# Side-chain swaps in a nanobody against NTP pyrophosphohydrolase

Target, NTP pyrophosphohydrolase: MTTPTHIVQLNGFARSPLVDVARPYEDQIRFSVRRMDGAKLWAYSLWRAPDGADLLAEIPFSEEYIQCAGDAEGVTVEVRVVDEAGTAHQYTVGKPTGGDDAEPTETIRWDEGRHSTKVHPHEVFSLDEAADLFVAYYRDNHVPSDHTLREI

Starting nanobody binder, numbered sequentially along its chain: QVQLVESGGGLVQAGGSLRLSCAASERGVRIYGMGWFRQAPGKEREFVAAIFFFGGIIDYADSVKGRFTISRDNNKNTISLQMNSLKPEDTAVYYCAASTSMGSVTSPSDFPHWGQGTQVTVSS

Here is the predicted structure of the unmutated complex.
């Protein structure tokens, strides 16, 4: 068994290491994401552990993560990466078939409608599609290269 | 790469007013909200007020409702806290904080970016 490499958070609850021992990380991620109803659970986040971190000792802040918010009607996904120069970049993630230069027309709402954001149609994910992105992020610390990234 | 700079603290008599300001500069990160926390000597940091940028939601701690007003300049990451009817128990270091979380949070542990703090002292 390897040392935990990622930190998970549901809504604004306590952050904890994602421990892939008794249940595979894929099952844990999908179970959490598919429970998002926009009311009791509306946000899911996965952070890459900083180099050298011992997540069993303490849970540090991380500059690199993937997060999502929404419900079964639509989920927005953001990813934050740090480049070789140490500069962070944050993106709204979109499906491979997108690329419209028009104004974002879709509204994603969460926390019982207390929060919302506007995204392009190809940036609206189902819960299952969002979970796929989180599984890929756990594995590779990146979303699949065929997805679009719109810098924030 | 979020920097937060507070200003406006000071000494005031009970019943008086102060206005705190906080300017955030950010690079490569979306701030989803900003807020104020305070810490009196020997106590834990406690939530005072927050404004969440998407949806325009404002939350206050019960102890300051009706006396304090948080506001945001829509074209800038600058928030203000107007503090009226100040009481000696409002004496604390006031911290500006920023959140990059899509979750709605009021716990200090969920705000990764903090200013240096500004002292507010309310004399009886």
């Amino acid at each position: 068994m390897t040392t935990p490499t990622h930190i998970v958070q549901l809504n604004g609850f306590a952050r904890s290491p994602l421990v892939d021992v008794a249940r595979p990380y894929e099952d844990q991620i999908r179970f959490s994401v598919r429970r998002m109803d926009g009311a009791k659970l509306w946000a899911y986040s996965l952070w890459r552990a900083p180099d050298g971190a011992d997540l069993l000792a303490e849970i540090p802040f991380s500059e690199e993560y993937i997060q999502c918010a929404g419900d079964a009607e639509g989920v927005t996904v953001e990813v934050r990466v740090v480049d070789e120069a140490g500069t962070a970049h944050q993106y709204t993630v979109g499906k491979p078939t997108g690329g419209d230069d028009a104004e974002p027309t879709e509204t994603i709402r969460w926390d019982e409608g207390r929060h919302s954001t506007k995204v392009h149609p190809h940036e609206v994910f189902s819960l299952d599609e969002a979970a796929d992105l989180f599984v890929a992020y756990y594995r590779d610390n990146h979303v699949p290269s065929d997805h679009t990234l719109r810098e924030i | 790469q979020v920097q937060l700079v507070e200003s406006g603290g000071g000494l005031v008599q009970a019943g008086g007013s102060l206005r705190l300001s906080c300017a955030a500069s950010e690079r490569g990160v979306r701030i989803y909200g900003m807020g104020w926390f305070r810490q009196a000597p020997g106590k834990e940091r406690e939530f005072v007020a927050a404004i969440f940028f998407f949806g325009g939601i404002i939350d206050y701690a019960d102890s300051v409702k009706g006396r304090f007003t948080i506001s945001r300049d829509n074209n800038k990451n600058t928030i203000s806290l107007q503090m009226n009817s100040l009481k000696p128990e409002d004496t604390a270091v006031y911290y500006c904080a920023a959140s990059t979380s899509m979750g709605s949070v009021t716990s200090p542990s969920d705000f990764p970016h903090w200013g240096q703090g500004t002292q507010v002292t309310v004399s009886s």

All structures and binding outcomes described here were computed, not measured.

1. The first design swapped binder valine 105 to arginine and aspartate 110 to leucine. Val105 had grazed target Gly12, and Asp110 had hydrogen-bonded to target Gln9. Predicted binding improved, and this design became the parent, the basis for further swaps. Arg105 lay against target Trp42 and formed a salt bridge with target Asp111, despite the target's like-charged Arg114 nearby. Target Gly12 met binder Leu110 and gained a backbone hydrogen bond with binder Gly103. Either swap may have helped.

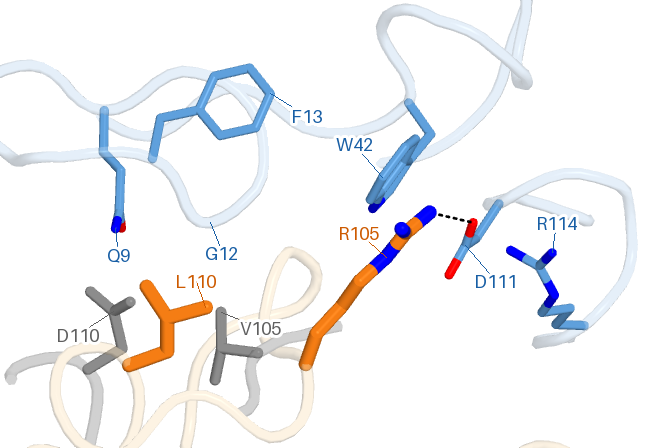
Valine 105 to arginine and aspartate 110 to leucine (old side chains gray, new orange), with target Gln9, Gly12, Trp42 and Asp111 in blue. In every panel, a dashed line is a polar contact in that particular model; the text counts only contacts that most of the models share.

2. This design swapped binder glutamate 26 to aspartate, tyrosine 32 to glycine, phenylalanine 54 to tryptophan and arginine 105 to isoleucine. On the target, Tyr32 had touched Glu78 and Trp110, Phe54 the His115–Thr117 strand, and Arg105 Trp42 and Asp111; Glu26 had no lasting partner. Predicted affinity fell sharply, and the parent was kept. The binder could not be placed reliably, so contacts could not explain the loss.

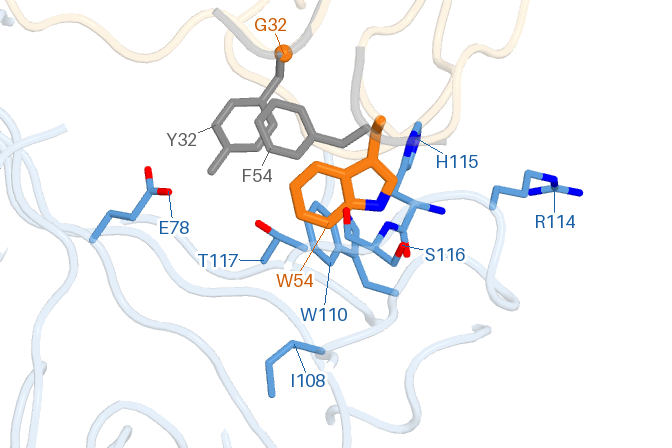
Phenylalanine 54 to tryptophan and tyrosine 32 to glycine, overlaid on the parent's pose beside target Glu78, Trp110 and His115.

3. The binder swaps were glycine 28 to asparagine and serine 101 to isoleucine. The Gly28 backbone had hydrogen-bonded to target Arg80, while Ser101 had only brushed target Gln9, Asn11 and Gln67. Predicted binding was essentially unchanged, and the parent stayed. Asn28 reached target Glu151 and Ile101 rested against target Trp47 and Tyr65, but binder His113 left target Phe61. Gains and losses may have balanced.

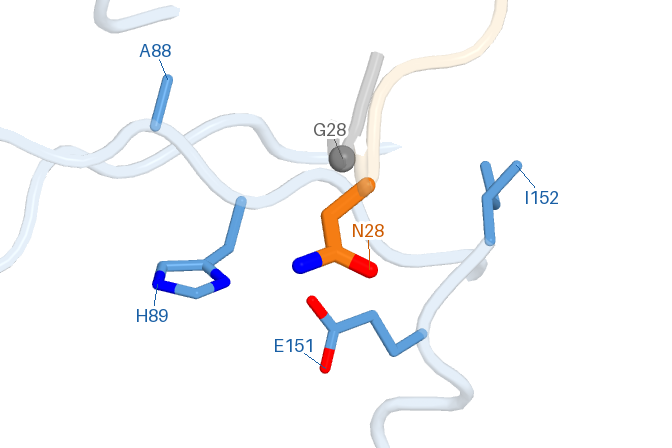
Glycine 28 to asparagine, with target Ala88, His89, Glu151 and Ile152.

4. This design swapped binder valine 29 to threonine, glycine 33 to alanine, phenylalanine 54 to tyrosine and serine 101 to isoleucine. Val29 had touched target Arg80 and Phe54 target His115–Thr117; Ser101 had made only glancing contacts and Gly33 no stable ones. The design came out ahead in the prediction and became the parent. Thr29 hydrogen-bonded to target Arg80, Tyr54 reached target Trp110, and Ile101 again met target Trp47 and Tyr65, while Ala33 remained unengaged. Covering aromatic surface plausibly helped, although no swap was isolated.

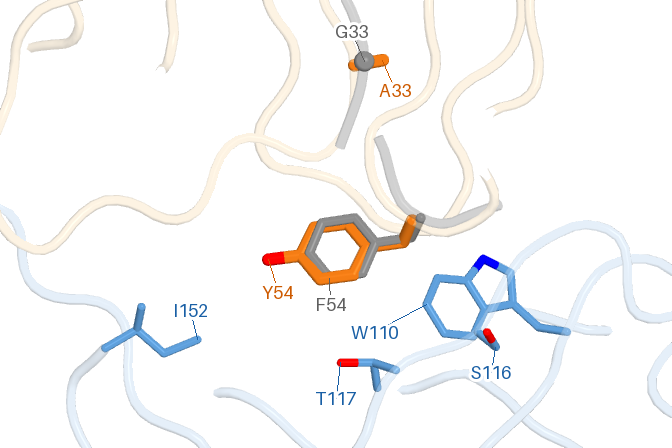
Phenylalanine 54 to tyrosine and glycine 33 to alanine, with target Trp110, Ser116 and Thr117.

5. The binder swaps were arginine 27 to isoleucine, tyrosine 32 to asparagine, tyrosine 54 to arginine and threonine 100 to aspartate. The old residues had touched, respectively, target Ala88 (faintly), Glu78 and Trp110, Trp110 and His115–Thr117, and Tyr65 and Gln67. The set was predicted to be highly damaging and was dropped. Arg54 formed a salt bridge with target Glu78 while binder Arg30 lost its own, Asn32 held no contact, and backbone bonds to target Gln90 disappeared. The binder's first loop, CDR1, may have loosened.

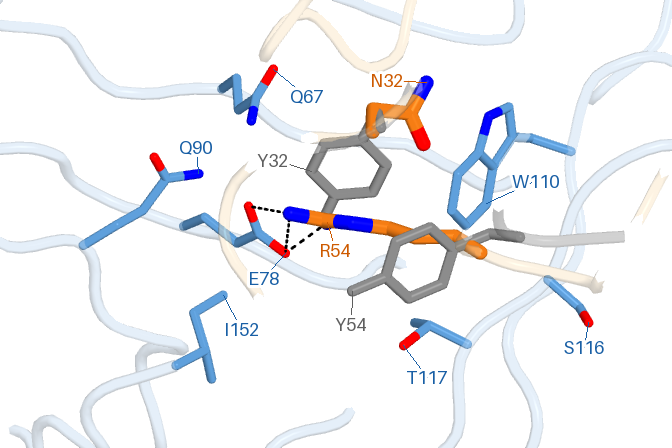
Tyrosine 54 to arginine and tyrosine 32 to asparagine, with target Glu78, Gln90 and Trp110.

6. Next, binder glycine 28 was swapped to asparagine and phenylalanine 111 to tyrosine. Gly28 had shared a backbone hydrogen bond with target Gln90, and Phe111 had lacked a regular partner. Predicted affinity rose, making this the parent. Asn28 kept that bond and added contact with target His89 and Glu151, whereas Tyr111 only skimmed target Phe61. The added packing offered a possible explanation, but the swaps were not separated.

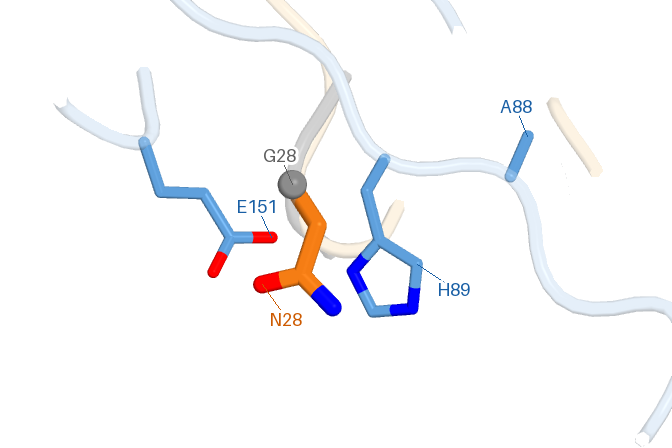
Glycine 28 to asparagine, with target Ala88, His89 and Glu151.

7. This design swapped binder arginine 30 to tyrosine, tyrosine 54 to leucine, isoleucine 57 to proline and proline 112 to alanine. Their respective target partners had been Glu78 and Ile152; Trp110, His115 and Ser116; Arg114 and His115; and Phe61. Predicted binding was reduced, so the parent remained. Tyr30 lacked the salt bridge to target Glu78, Leu54 kept only target Trp110, and Pro57 only target Arg114; Ala112 still touched target Phe61. Lost polar bonds, including those from binder Asn28 and Thr29, probably contributed.

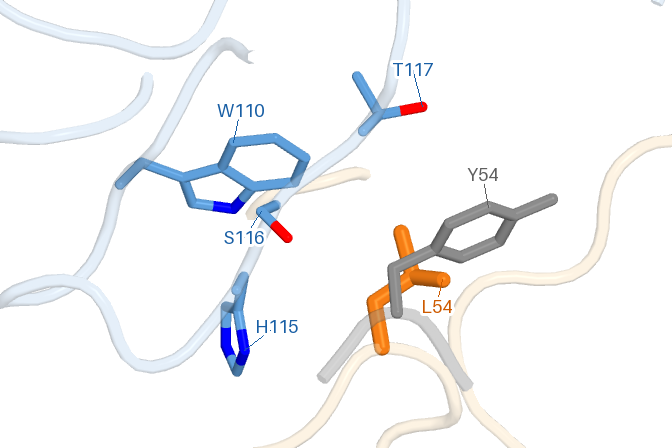
Tyrosine 54 to leucine, with target Trp110 and His115–Thr117.

8. The binder swaps were tyrosine 32 to asparagine and phenylalanine 53 to tyrosine. Tyr32 had hydrogen-bonded to target Glu78 and leaned on target Trp110, while Phe53 had no persistent contact. The design was expected to be a stronger binder and became the parent. Neither new residue engaged the target steadily. Instead, binder Tyr54 hydrogen-bonded to target Glu78, and binder Glu26 and Asp59 formed salt bridges with target Arg80 and Arg114, respectively, although binder Asn28 and Thr29 lost hydrogen bonds. The benefit appeared indirect, perhaps because a smaller residue 32 made room for Tyr54.

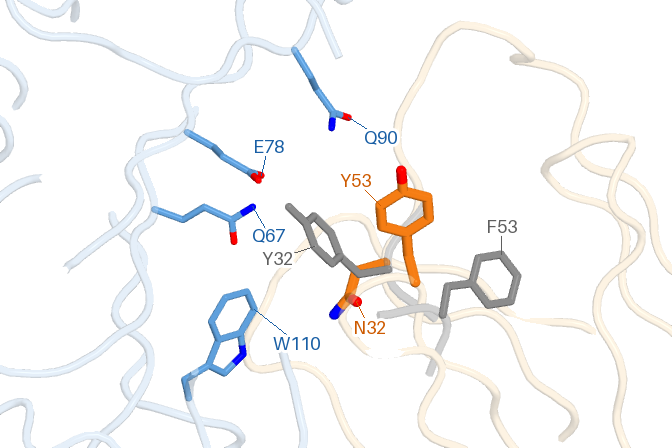
Tyrosine 32 to asparagine and phenylalanine 53 to tyrosine, with target Gln67, Glu78 and Trp110.

9. Binder tyrosine 54 was swapped to proline and leucine 110 to asparagine. Tyr54 had engaged target Glu78, Trp110 and His115–Thr117, and Leu110 target Gly12. The design came out far behind in the prediction and was discarded. Pro54 retained target Trp110 and His115 but lost the rest, and the salt bridge from binder Asp59 broke. Asn110 hydrogen-bonded to the backbone of target Gly12. Proline's lack of both aromatic ring and hydroxyl may have been costly.

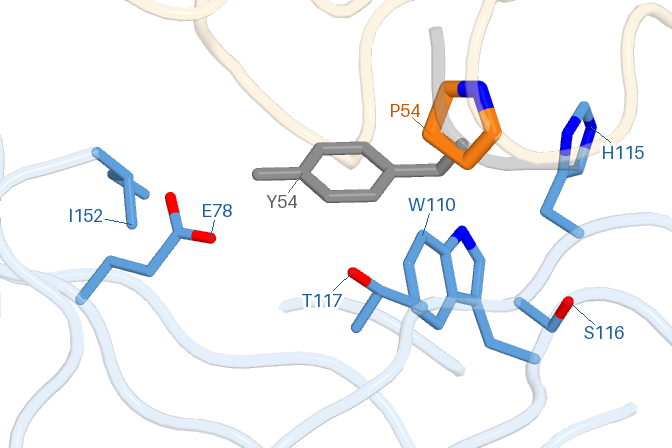
Tyrosine 54 to proline, with target Glu78, Trp110 and His115–Thr117.

10. This design swapped binder threonine 100 to tyrosine and leucine 110 to serine. Thr100 had hydrogen-bonded to target Tyr65 and Gln67 and touched target Gln90; Leu110 had covered target Gly12. Predicted affinity fell, and the parent stood. Tyr100 kept the backbone bond to target Gln67 and reached target Arg80, but gave up the other partners. Ser110 still touched target Gly12. A bulky ring probably could not place its hydroxyl where threonine had.

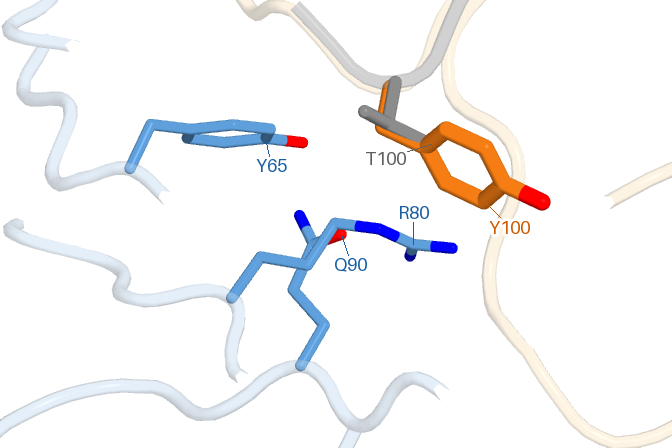
Threonine 100 to tyrosine, with target Tyr65, Arg80 and Gln90.

11. The binder swaps were tyrosine 54 to serine and threonine 100 to methionine. Among other contacts, the old side chains had hydrogen-bonded to target Glu78 and Tyr65, respectively. Predicted binding was greatly reduced, and neither swap was kept. Both bonds vanished, as did the salt bridge from binder Asp59. Ser54 still contacted target Trp110, His115 and Ser116, while Met100 held only target Gln67. Serine was presumably too short to reach the glutamate, and methionine offered no hydroxyl.

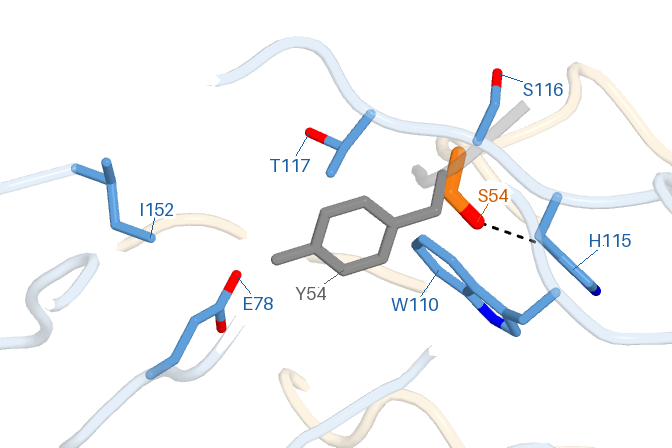
Tyrosine 54 to serine, with target Glu78, Trp110 and His115–Thr117.

12. Binder aspartate 59 was swapped to threonine and glycine 103 to glutamate. Asp59 had paired with target Arg114, and Gly103 with the backbone of target Gly12. The result was expected to be a weaker binder and was set aside. Glu103 contacted target Gln9, Asn11, Gly12 and Ala43, but Thr59 had no steady partner and binder Arg105 lost its bridge to target Asp111. The new contacts apparently did not repay the lost charge pairs.

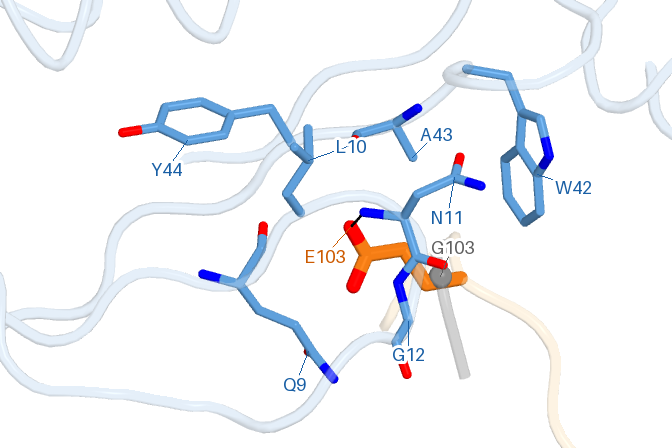
Glycine 103 to glutamate, with target Gln9, Asn11, Gly12 and Ala43.

13. This design swapped binder tyrosine 54 to phenylalanine and leucine 110 to phenylalanine. Tyr54 had spanned target Glu78, Trp110 and His115–Thr117, while Leu110 had rested on target Gly12. Predicted affinity fell steeply, leaving the parent in place. Both rings preserved the packing, but Phe54 could not hydrogen-bond to target Glu78. Binder Gly103 and Arg105 also lost their bonds to target Gly12 and Asp111, so either swap could have contributed.

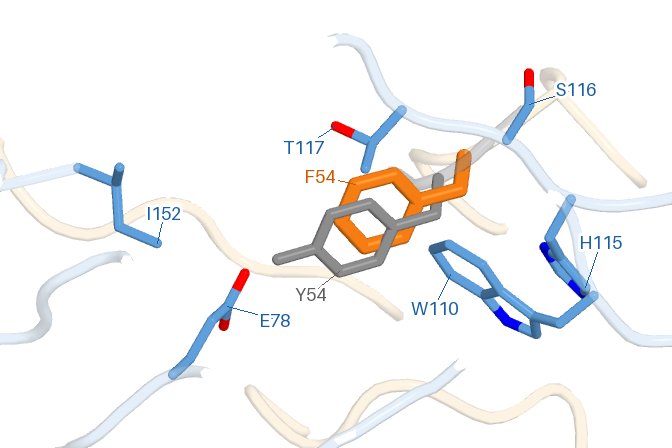
Tyrosine 54 to phenylalanine, with target Glu78, Trp110 and His115–Thr117.

14. The binder swaps were threonine 29 to valine and tyrosine 54 to phenylalanine. Thr29 had touched target Gln90, and Tyr54 had hydrogen-bonded to target Glu78. The pair was predicted to be severely damaging and was not adopted. Val29 merely grazed target Ile152, Phe54 again packed without bonding to the glutamate, and binder Asp59 lost its salt bridge. Together with design 13, this suggested that the Tyr54 hydroxyl mattered, though it was never removed alone.

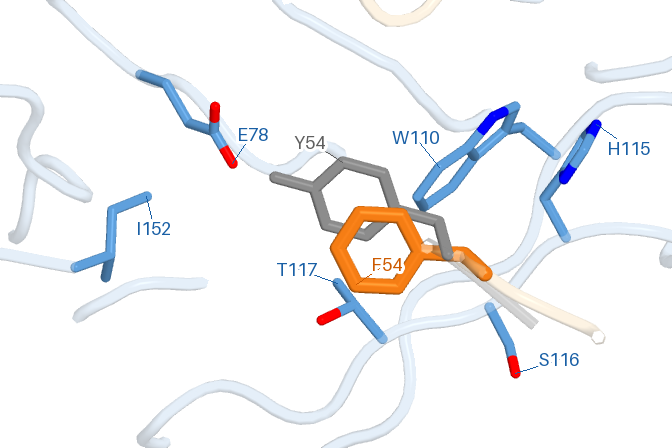
Tyrosine 54 to phenylalanine, with target Glu78, Trp110, Thr117 and Ile152.

15. This design swapped binder arginine 30 to phenylalanine, arginine 105 to glutamate, leucine 110 to glutamine and proline 112 to glycine. Their respective target partners had been Gln90 and Ile152; Trp42 and Asp111; Gly12; and Phe61. It finished far behind the parent in the prediction and was rejected. Phe30 and Gln110 stayed in contact, but Gly112 nearly let go. Glu105 touched target Trp42 without pairing with target Asp111, and binder Glu26 lost its bridge to target Arg80. Reversing the charge near an aspartate was one likely cause.

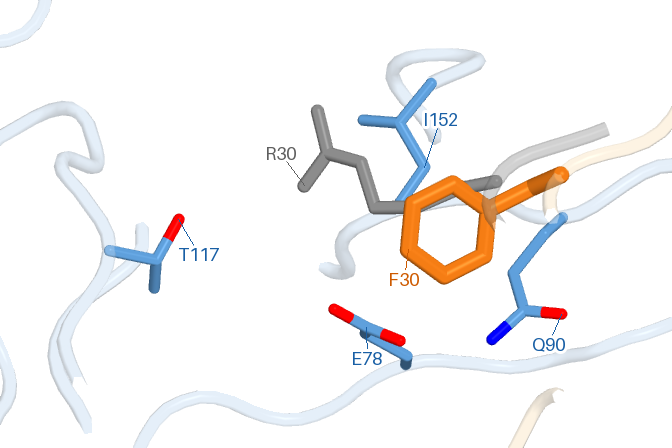
Arginine 30 to phenylalanine, with target Glu78, Gln90 and Ile152.

Design 8 was the best overall, with predicted binding far above that of the start. It also carried the swaps of designs 1, 4 and 6.

Final sequence: QVQLVESGGGLVQAGGSLRLSCAASERNTRINAMGWFRQAPGKEREFVAAIFYYGGIIDYADSVKGRFTISRDNNKNTISLQMNSLKPEDTAVYYCAASTIMGSRTSPSLYPHWGQGTQVTVSS

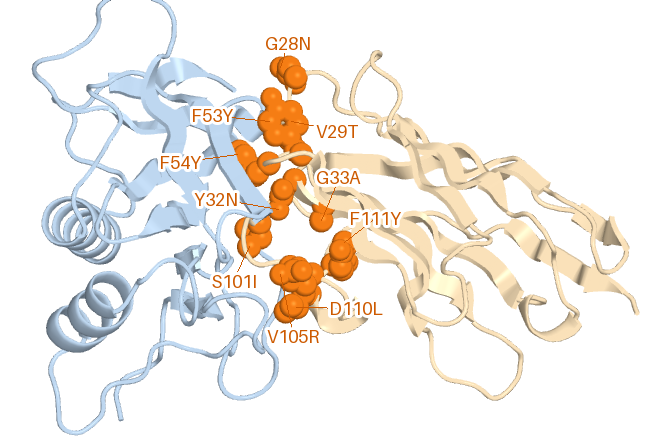
The final complex, with the target pale blue, the binder pale orange and side chains that differ from the start as orange spheres.

The predictions favored tyrosine at binder position 54, with its ring against target Trp110 and the His115–Thr117 strand and its hydroxyl at target Glu78. In the binder's CDR3, they favored a small hydroxyl side chain at 100 for target Tyr65, and hydrophobic ones at 101 for target Trp47 and Tyr65 and at 110 for target Gly12. Binder Met102, never varied, lay across target Gln67–Ala69, Glu78 and Trp110, and binder Gly103 supplied a backbone bond. Complementary charges completed the modelled interface: acidic binder residues at 26 and 59 for target Arg80 and Arg114, and arginine at 105 for target Asp111. The predictions disfavored designs that replaced binder Tyr54 or Thr100, or removed the charge pairing at 59 or 105. Because swaps always came in groups, each preference remained an inference.